# Nanobody replacements against a Citrus argininosuccinate lyase C-terminal domain-containing protein

The starting design was a 114-residue nanobody (VHH), modelled with its CDR loops against a mostly helical face of an argininosuccinate lyase C-terminal domain-containing protein from Citrus. All structures were computed, and every effect on binding reflects a prediction about the interface rather than a measurement.

Target sequence, possibly a single domain of the protein: MDDSSASYIHLVHHLIEECLVFNMSKEECMEALSKHANIKPVITSTVWKELEKENKEFFEAYARKNAERATVMETRERIEKMLANSTTIRDTK

Starting nanobody: QVQLVETGGGLVQPGGSLRLSCTASGFTIKGFPVTWYRQAPGKQRELVAVIFSVGGETNYTDSVRGRFTISRDNTKNMVYLQMNSLKPEDTAVYYCNVGNSDSWGQGTQVTVSS

Modelled complex:
Amino acid sequence: MDDSSASYIHLVHHLIEECLVFNMSKEECMEALSKHANIKPVITSTVWKELEKENKEFFEAYARKNAERATVMETRERIEKMLANSTTIRDTK
Amino acid sequence: QVQLVETGGGLVQPGGSLRLSCTASGFTIKGFPVTWYRQAPGKQRELVAVIFSVGGETNYTDSVRGRFTISRDNTKNMVYLQMNSLKPEDTAVYYCNVGNSDSWGQGTQVTVSS
């Protein structure tokens, strides 16, 4: 029982390491592990928080990098949506 | 204070070997993937090798597979890259990185020349 729980936590931890290599945010990691590995987001979040305790400065910088990346992507998506809506408006005239 | 210091570079002949070291301070590498990158003049930084914490799994770019070996010592907070059968195209500045962070050291120069 304890070995099964430790193995599960090790799996979650390894998957988080893969997410870091792919430059994924905490939220992206939680969603991906839920969708593709059937891991409850609360489990992923708990393991992520344990890693943060040992390397607070790293995760603060990592989170800032990912927030900046998300802002750029959101801006690009807004522009693309505006261009699509302009086409839609022409069609409804 | 997240700092990375790469050492062990130098000038070697083709076919030679070098062992690079990466010392991390201000955080612990235990639990995090560690990656070696290299950058040749005029080129973009490219991934060379990665070592994961859980299970010790490693992966390499194709051009170095079988010649380079990445390893880690979590108790010393260090990561190593053993480079064998070196070729002129391995000439670059080598950098380590922890967890895909924005923290970079100055790197260590490897020059393979006859």
């Amino acid at each position: 029982m304890d070995d099964s729980s430790a193995s599960y936590i090790h799996l979650v931890h390894h998957l988080i390491e893969e997410c870091l290599v792919f430059n994924m945010s905490k939220e992206e990691c939680m969603e991906a592990l839920s969708k593709h590995a059937n891991i409850k987001p609360v489990i992923t979040s708990t393991v992520w928080k344990e890693l943060e305790k040992e390397n607070k400065e790293f995760f603060e910088a990592y989170a800032r990098k990912n927030a900046e990346r998300a802002t750029v992507m959101e801006t690009r998506e807004r522009i693309e949506k505006m261009l699509a809506n302009s086409t839609t408006i022409r069609d409804t005239k | 204070q997240v700092q990375l210091v790469e050492t062990g570079g130098g000038l070697v002949q083709p076919g030679g070997s070098l062992r690079l070291s990466c010392t991390a301070s201000g955080f612990t590498i235990k639990g995090f993937p560690v990656t070696w990158y290299r950058q040749a003049p005029g080129k973009q930084r490219e991934l060379v090798a990665v070592i994961f914490s859980v299970g010790g799994e490693t992966n390499y770019t194709d051009s170095v597979r079988g010649r380079f070996t990445i390893s880690r010592d979590n108790t010393k907070n260090m990561v190593y890259l053993q480079m064998n059968s070196l070729k002129p195209e391995d000439t670059a500045v080598y950098y380590c990185n922890v967890g895909n962070s924005d923290s970079w050291g100055q790197g260590t120069q490897v020059t393979v020349s006859s």

Numbering runs sequentially along each chain and follows no antibody scheme. In CDR1, F32 and P33 covered a largely nonpolar patch including target L20, V21, F58 and F59, while the backbones of T28 and G31 hydrogen-bonded to target N55 and H13. CDR2 lay along the helix bearing target H10, H13, H14, E17 and E18. CDR3 reached target L20, V21, F58 and K65.

Every replacement was made in the nanobody, and each step was built on and compared with the working design, meaning the best so far.

## Step 1: T28→N, F52→K

T28 had bonded to target N55 through its backbone, and F52 had rested against target H14, E17, E18 and V21. Predicted binding was essentially unchanged, so the working design stayed.

N28 kept the backbone bond and added a hydrogen bond to target E54. K52 formed a salt bridge with target E18 but left H14 and V21, while nanobody F32 traded target F58 for L51. The polar gains may have been offset by lost packing.

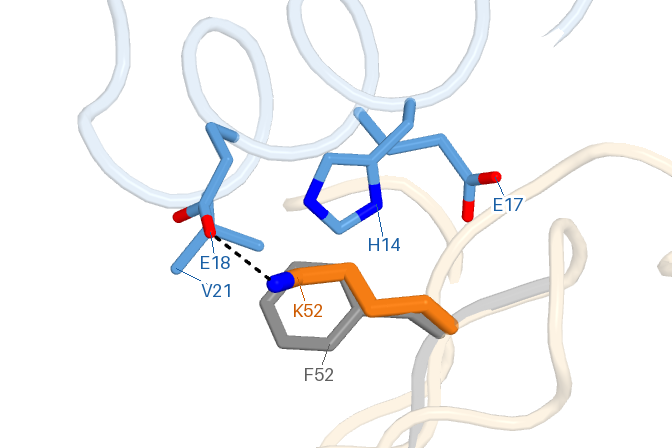
F52→K beside target H14, E17, E18 and V21, with the old side chain gray, the new one orange and target residues blue. Only one of the repeated predictions is pictured each time, with dashes for its possible hydrogen bonds; a bond that most other predictions lack is treated as absent in the text.

## Step 2: T28→L

T28 had held target N55 by a backbone hydrogen bond. With leucine there, predicted binding stayed level, and the replacement was not kept. L28 made the same bond, which suggested that the main chain mattered more here than the side chain.

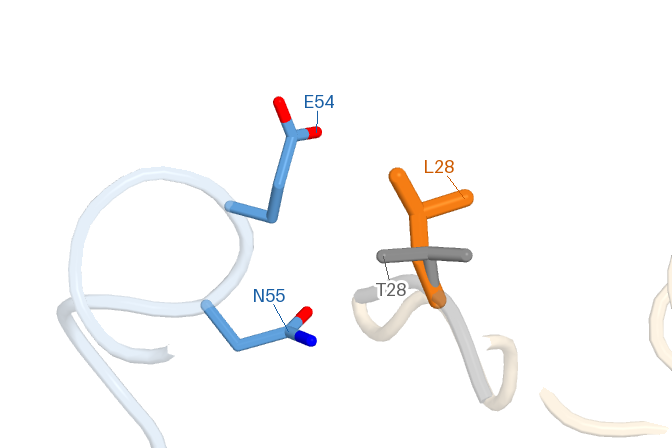
T28→L near target E54 and N55.

## Step 3: D102→E

D102 in CDR3 had leaned against target K65. The variant performed about as well in silico and was set aside. E102 still met K65, but the longer acid also lay near target E68, where like-charge repulsion may have cancelled any benefit.

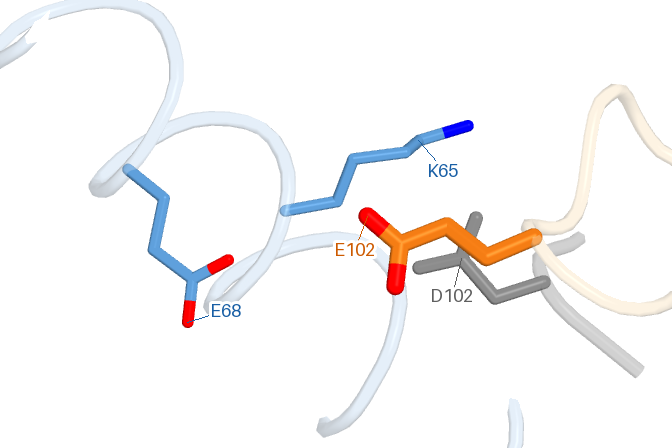
D102→E with target K65 and E68.

## Step 4: F27→Q, P33→K, V54→S

F27 had touched target N55, and P33 target E17, L20 and V21. V54 had sat against target H10, H13 and H14, with a backbone bond to E17. Predicted binding was sharply reduced, and the variant was dropped.

No reliable binding geometry emerged. A charge beside target L20 and V21 was a plausible problem, though all three replacements had swapped nonpolar side chains for polar ones.

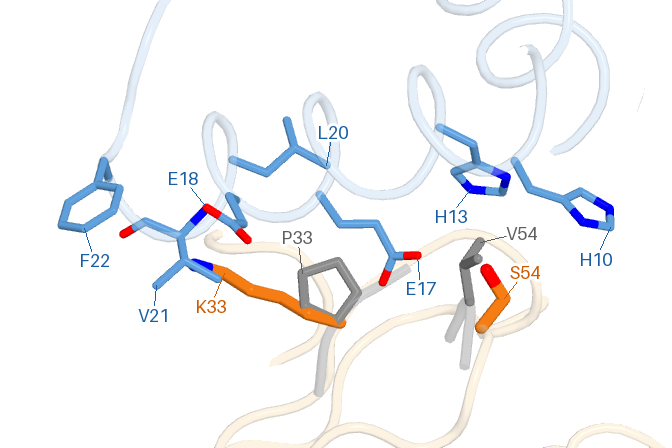
P33→K and V54→S laid onto the earlier pose, among target H10, H13, E17, L20 and V21.

## Step 5: F32→W, P33→N, D102→G

F32 had contacted target L20, N55, F58 and F59, with P33 alongside on target E17, L20 and V21, and D102 on target K65. The combination underperformed badly in silico and was discarded.

Its placement was uncertain. A larger ring and the loss of a rigid proline could have distorted CDR1, but the separate effects were unresolved.

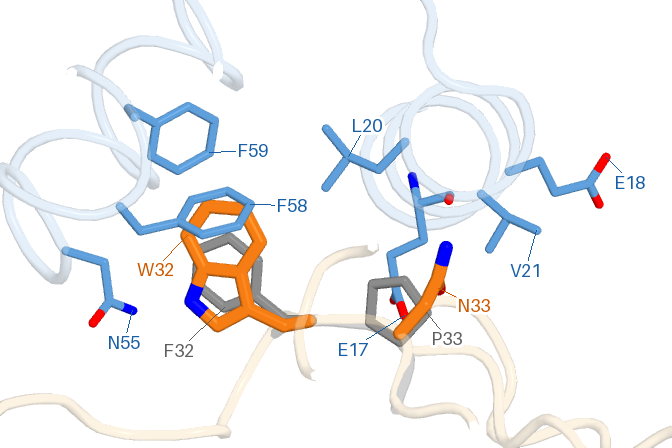
F32→W and P33→N overlaid on the earlier pose, near target E17, L20, V21, N55, F58 and F59.

## Step 6: F32→T, S53→N

F32 had occupied the patch around target L20, F58 and F59, and the S53 backbone had bonded to target E17. The pair was expected to reduce affinity and was not retained.

The complex could not be modelled with confidence. Threonine may have been too small and polar for the patch, although S53→N could also have contributed.

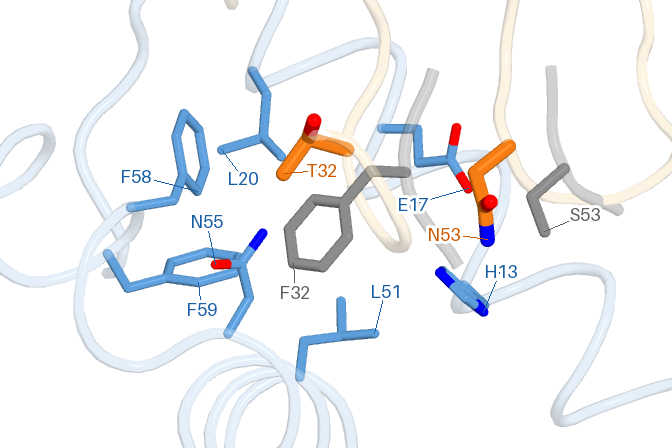
F32→T and S53→N with target H13, E17, L20, F58 and F59.

## Step 7: F27→Y, V54→D, N100→Y

F27 had met target N55, and V54 target H10, H13, H14 and E17. N100 had hydrogen-bonded to the backbone of target L20 and V21, with a further backbone bond to K65. Predicted binding was greatly reduced, leaving the working design in place.

No dependable pose was found. An acid near target E17, or a bulky ring at nanobody position 100, might have been responsible.

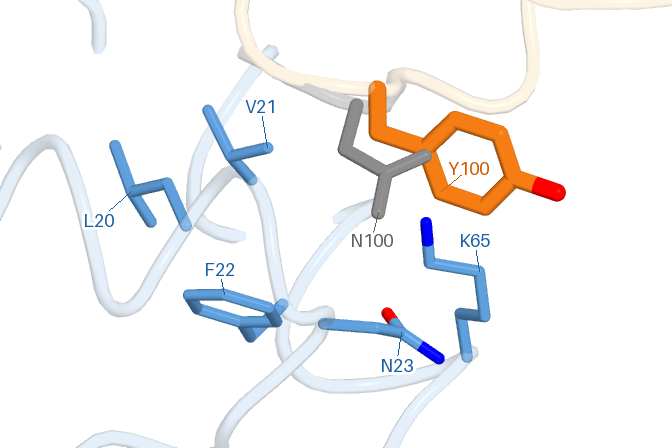
N100→Y laid onto the earlier pose, beside target L20, V21, N23 and K65.

## Step 8: S53→L, E57→G, N100→G

S53 had bonded to target E17, nanobody E57 had only grazed target H14, and N100 had linked to target L20, V21 and K65. The variant underperformed by a wide margin in silico and was dropped.

Without a trustworthy pose, contacts could not explain the loss. The glycines may have loosened both CDR2 and CDR3.

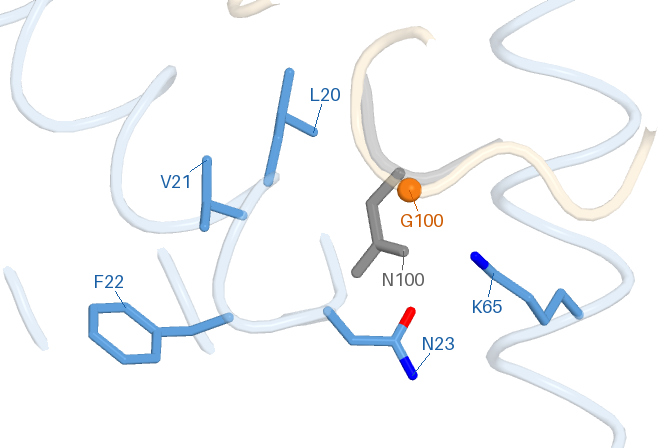
N100→G superimposed on the earlier pose, with target L20, V21, N23 and K65.

## Step 9: F52→L, N100→Q

F52 had spanned target H14, E17, E18 and V21, while N100 had bonded to target L20, V21 and K65. Predicted binding was reduced, and neither replacement was kept.

The nanobody's position was poorly defined. Leucine offered less surface than the ring and glutamine needed more room than asparagine, so either might have fitted less well.

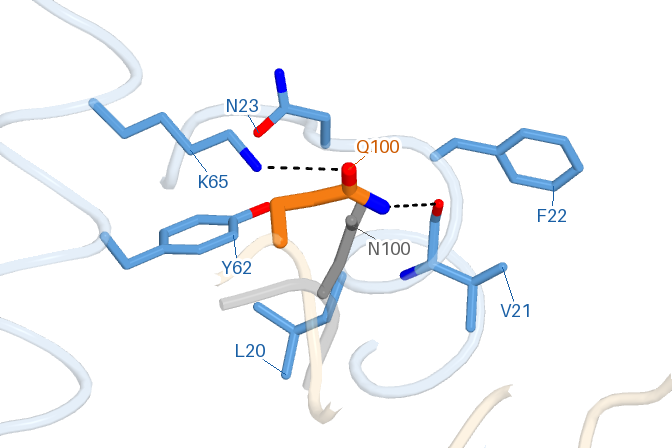
N100→Q near target L20, V21, N23, Y62 and K65.

## Step 10: F27→S, T28→S, N100→A

F27 and T28 had both engaged target N55, and N100 had bonded to target L20, V21 and K65. Together the replacements were expected to reduce affinity, so they were abandoned.

The prediction settled on no convincing arrangement. Removing the ring at position 27 might have unsettled CDR1, but this step could not separate the three changes.

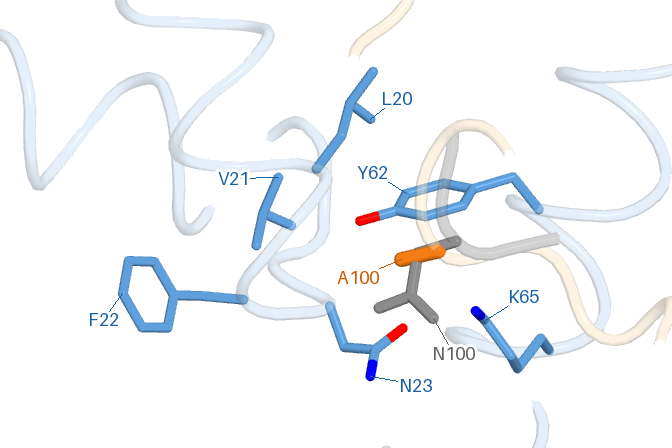
N100→A with target L20, V21, N23, Y62 and K65.

## Step 11: S101→V

S101 had rested on target F58. Valine left predicted binding about the same and was not adopted.

V101 reached target A61 as well as F58. Nanobody N100 gained a hydrogen bond to target K65 but lost the one to L20, and F27 left target N55. These shifts apparently balanced out.

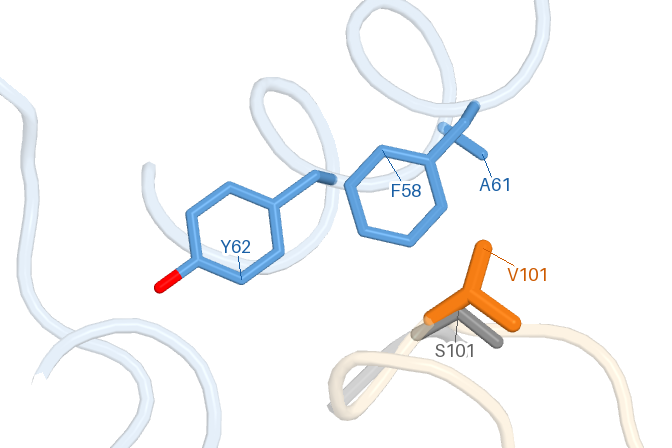
S101→V with target F58, A61 and Y62, the old nanobody laid onto the new pose.

## Step 12: F32→D, G99→V

F32 had lain against target L20, N55, F58 and F59, and G99 had just brushed target L20, F58 and Y62. A large reduction in affinity was expected, and the pair was rejected.

No credible pose remained. Burying an acid among nonpolar residues is usually costly, and valine may also have crowded the space that glycine left.

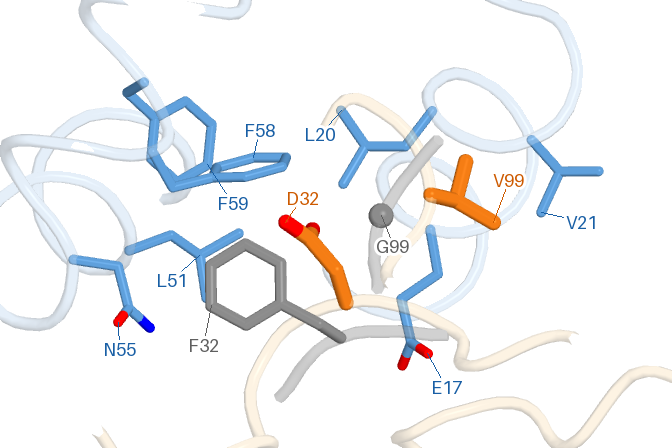
F32→D and G99→V laid onto the earlier pose, around target L20, V21, L51, F58 and F59.

## Step 13: N100→A

N100 had hydrogen-bonded to the backbone of target L20 and V21, and through its own backbone to K65. The variant outperformed the starting design in silico and became the working design.

A100 kept only the bond to K65, while nanobody F32 moved off target F58 toward L51 and E54. The asparagine's bonds were evidently dispensable, perhaps because they did not repay the cost of shedding water. The result also suggested that the loss in step 10 involved the CDR1 replacements.

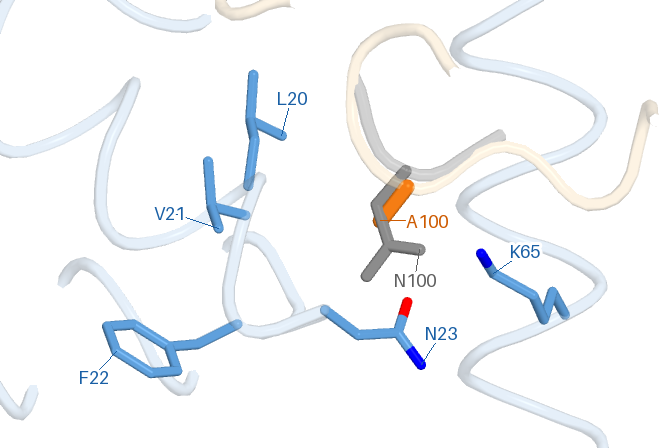
N100→A beside target L20, V21, F22, N23 and K65.

## Step 14: A100→N, S101→T, D102→G

In the working design, the A100 backbone had bonded to target K65, S101 had touched target F58, and D102 had formed a salt bridge with K65. Predicted binding was heavily reduced, and the set was not kept.

N100 and T101 only skimmed the target, and G102 made no lasting contact. Nanobody Q1 also lost a backbone bond to target E57, and F32 left target E54. CDR3 seemed to have let go without compensation elsewhere.

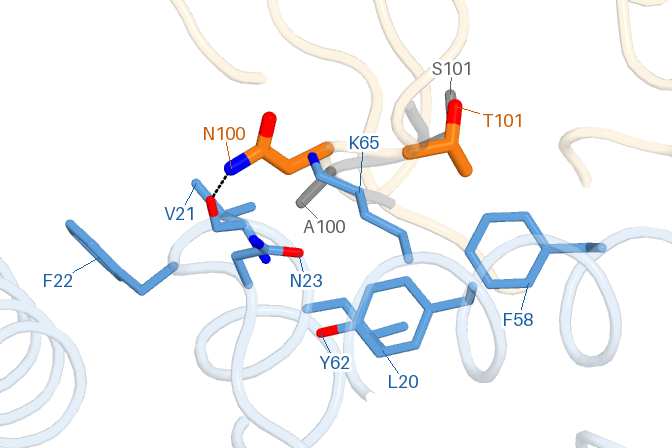
A100→N and S101→T near target L20, V21, N23, F58 and Y62, the old nanobody laid onto the new pose.

## Step 15: F32→L, S101→T

F32 had by now contacted target L20, L51, E54, N55 and F59, and S101 had touched target F58. The pair was expected to enhance affinity greatly, and both were carried forward.

L32 sat against target F58 and F59, while T101 had no persistent contact. Nanobody V2 gained target A61 and V98 gained F58, whereas Q1, F27 and A100 lost their links to target E57, N55 and K65, respectively. A smaller nonpolar residue at position 32 may have let the nanobody settle around target F58, though neither replacement was tested alone.

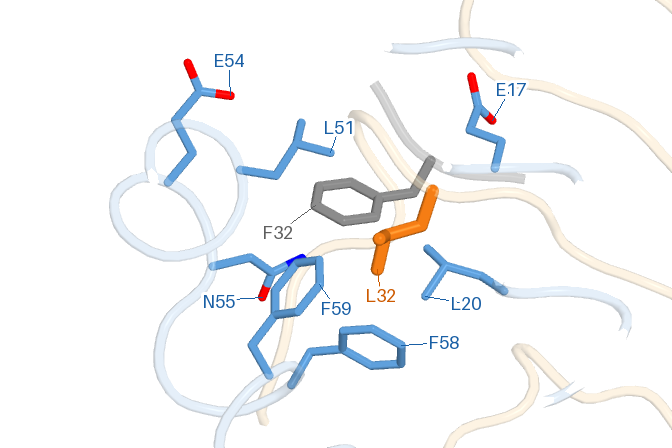
F32→L among target L20, L51, E54, N55, F58 and F59.

## Step 16: L32→W

L32 had nestled against target F58 and F59. The tryptophan variant markedly underperformed in silico, so leucine stayed.

W32 kept those contacts and added target L20. Nanobody V2 shifted from target A61 to F58, F27 regained target N55, and S53 added a hydrogen bond to target E17. These additions did not account for the loss; the large ring probably forced a less comfortable fit.

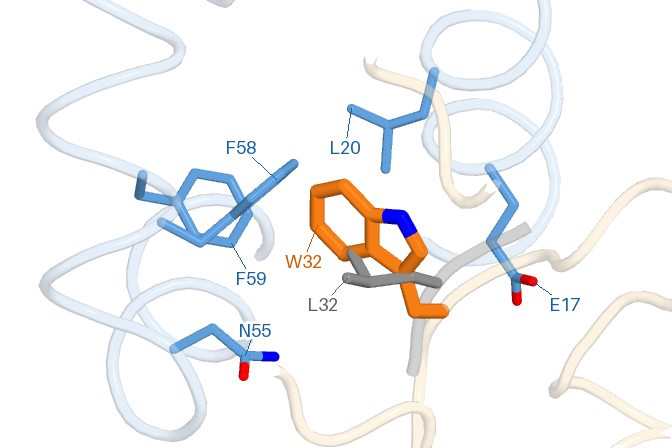
L32→W with target E17, L20, N55, F58 and F59.

## Step 17: F52→Y, A100→N, D102→G

F52 had covered target H14, E17, E18 and V21. A100 now only grazed target N23 and Y62, and D102 target K65 and R69. Predicted binding was improved, and all three replacements entered the working design.

Y52 kept target H14, E17 and E18 but left V21. N100 lay against target N23 with a backbone hydrogen bond, G102 remained marginal, and T101 gained target F58 and A61. No single replacement could be credited. The same CDR3 sequence had fared poorly in step 14 alongside F32 and F52, so its value appeared to depend on the other loops.

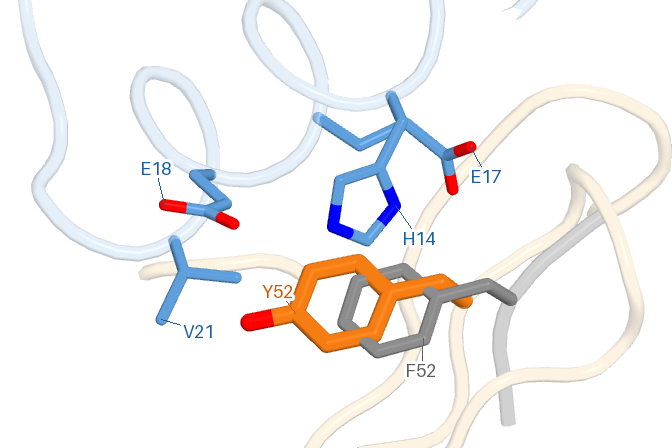
F52→Y against target H14, E17, E18 and V21.

## Step 18: V54→R

V54 had sat against target H10, H13 and H14, with a backbone bond to E17. Predicted binding was effectively unchanged with arginine, and valine was retained.

R54 touched and hydrogen-bonded to H10 but gave up the other contacts. Nanobody S53 added a hydrogen bond to target E17, N100 reached target K65, and nanobody E57 left target H14. The exchange seemed roughly even.

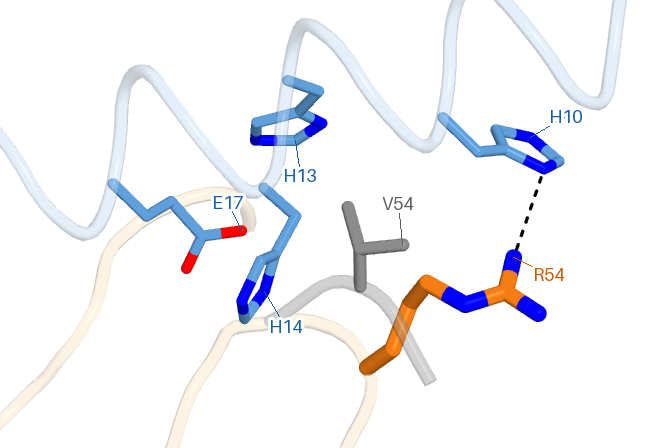
V54→R near target H10, H13, H14 and E17.

## Step 19: P33→K

P33 had fitted against target E17, L20 and V21. Lysine was expected to reduce affinity severely and was not kept.

The variant could not be placed reliably. Despite the nearby target glutamates, this site appeared to suit a compact, rigid, nonpolar residue, and P33→K alone could have accounted for the loss in step 4.

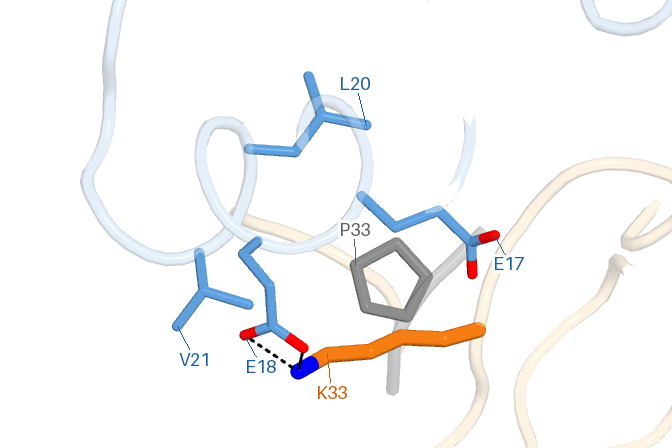
P33→K beside target E17, E18, L20 and V21.

## The final design

The best design came from step 17. It differed from the start by F32→L, F52→Y, S101→T and D102→G, with position 100 back to asparagine. It far outperformed the starting design in silico, and its interface was predicted with confidence.

Final nanobody: QVQLVETGGGLVQPGGSLRLSCTASGFTIKGLPVTWYRQAPGKQRELVAVIYSVGGETNYTDSVRGRFTISRDNTKNMVYLQMNSLKPEDTAVYYCNVGNTGSWGQGTQVTVSS

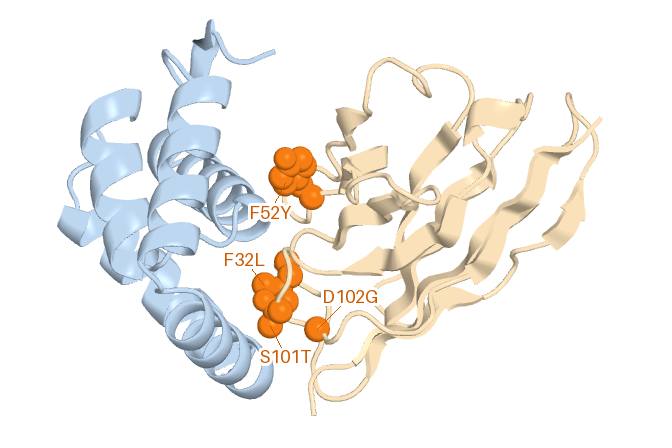
The whole final complex, with the target pale blue, the nanobody pale orange and side chains that differ from the start as orange spheres.

## What the target wants from a binder

The predictions favored close nonpolar contact around target F58. Nanobody F27, L32, V98 and T101 gathered there, with L32 also reaching target F59 and V2 meeting target A61. Position 32 did best with a medium-sized aliphatic residue: tryptophan was unfavorable, and threonine and aspartate appeared only in poorer combinations. Proline was preferred at position 33, over target L20 and V21.

Along the target's histidine- and glutamate-rich helix, the favored design placed tyrosine at position 52 and valine at 54, although arginine was tolerated at the latter. Backbone hydrogen bonds ran from nanobody T28, G31, S53, V54 and N100 to target N55, H13, E17 and N23. Position 28 accepted different side chains, while the preference at positions 100 to 102 depended on context.

The predictions argued against excess bulk at position 32, lysine at position 33 and, less certainly, other polar or charged residues over the nonpolar patch. They also gave little reason to pursue extra hydrogen bonds or salt bridges at the expense of fit.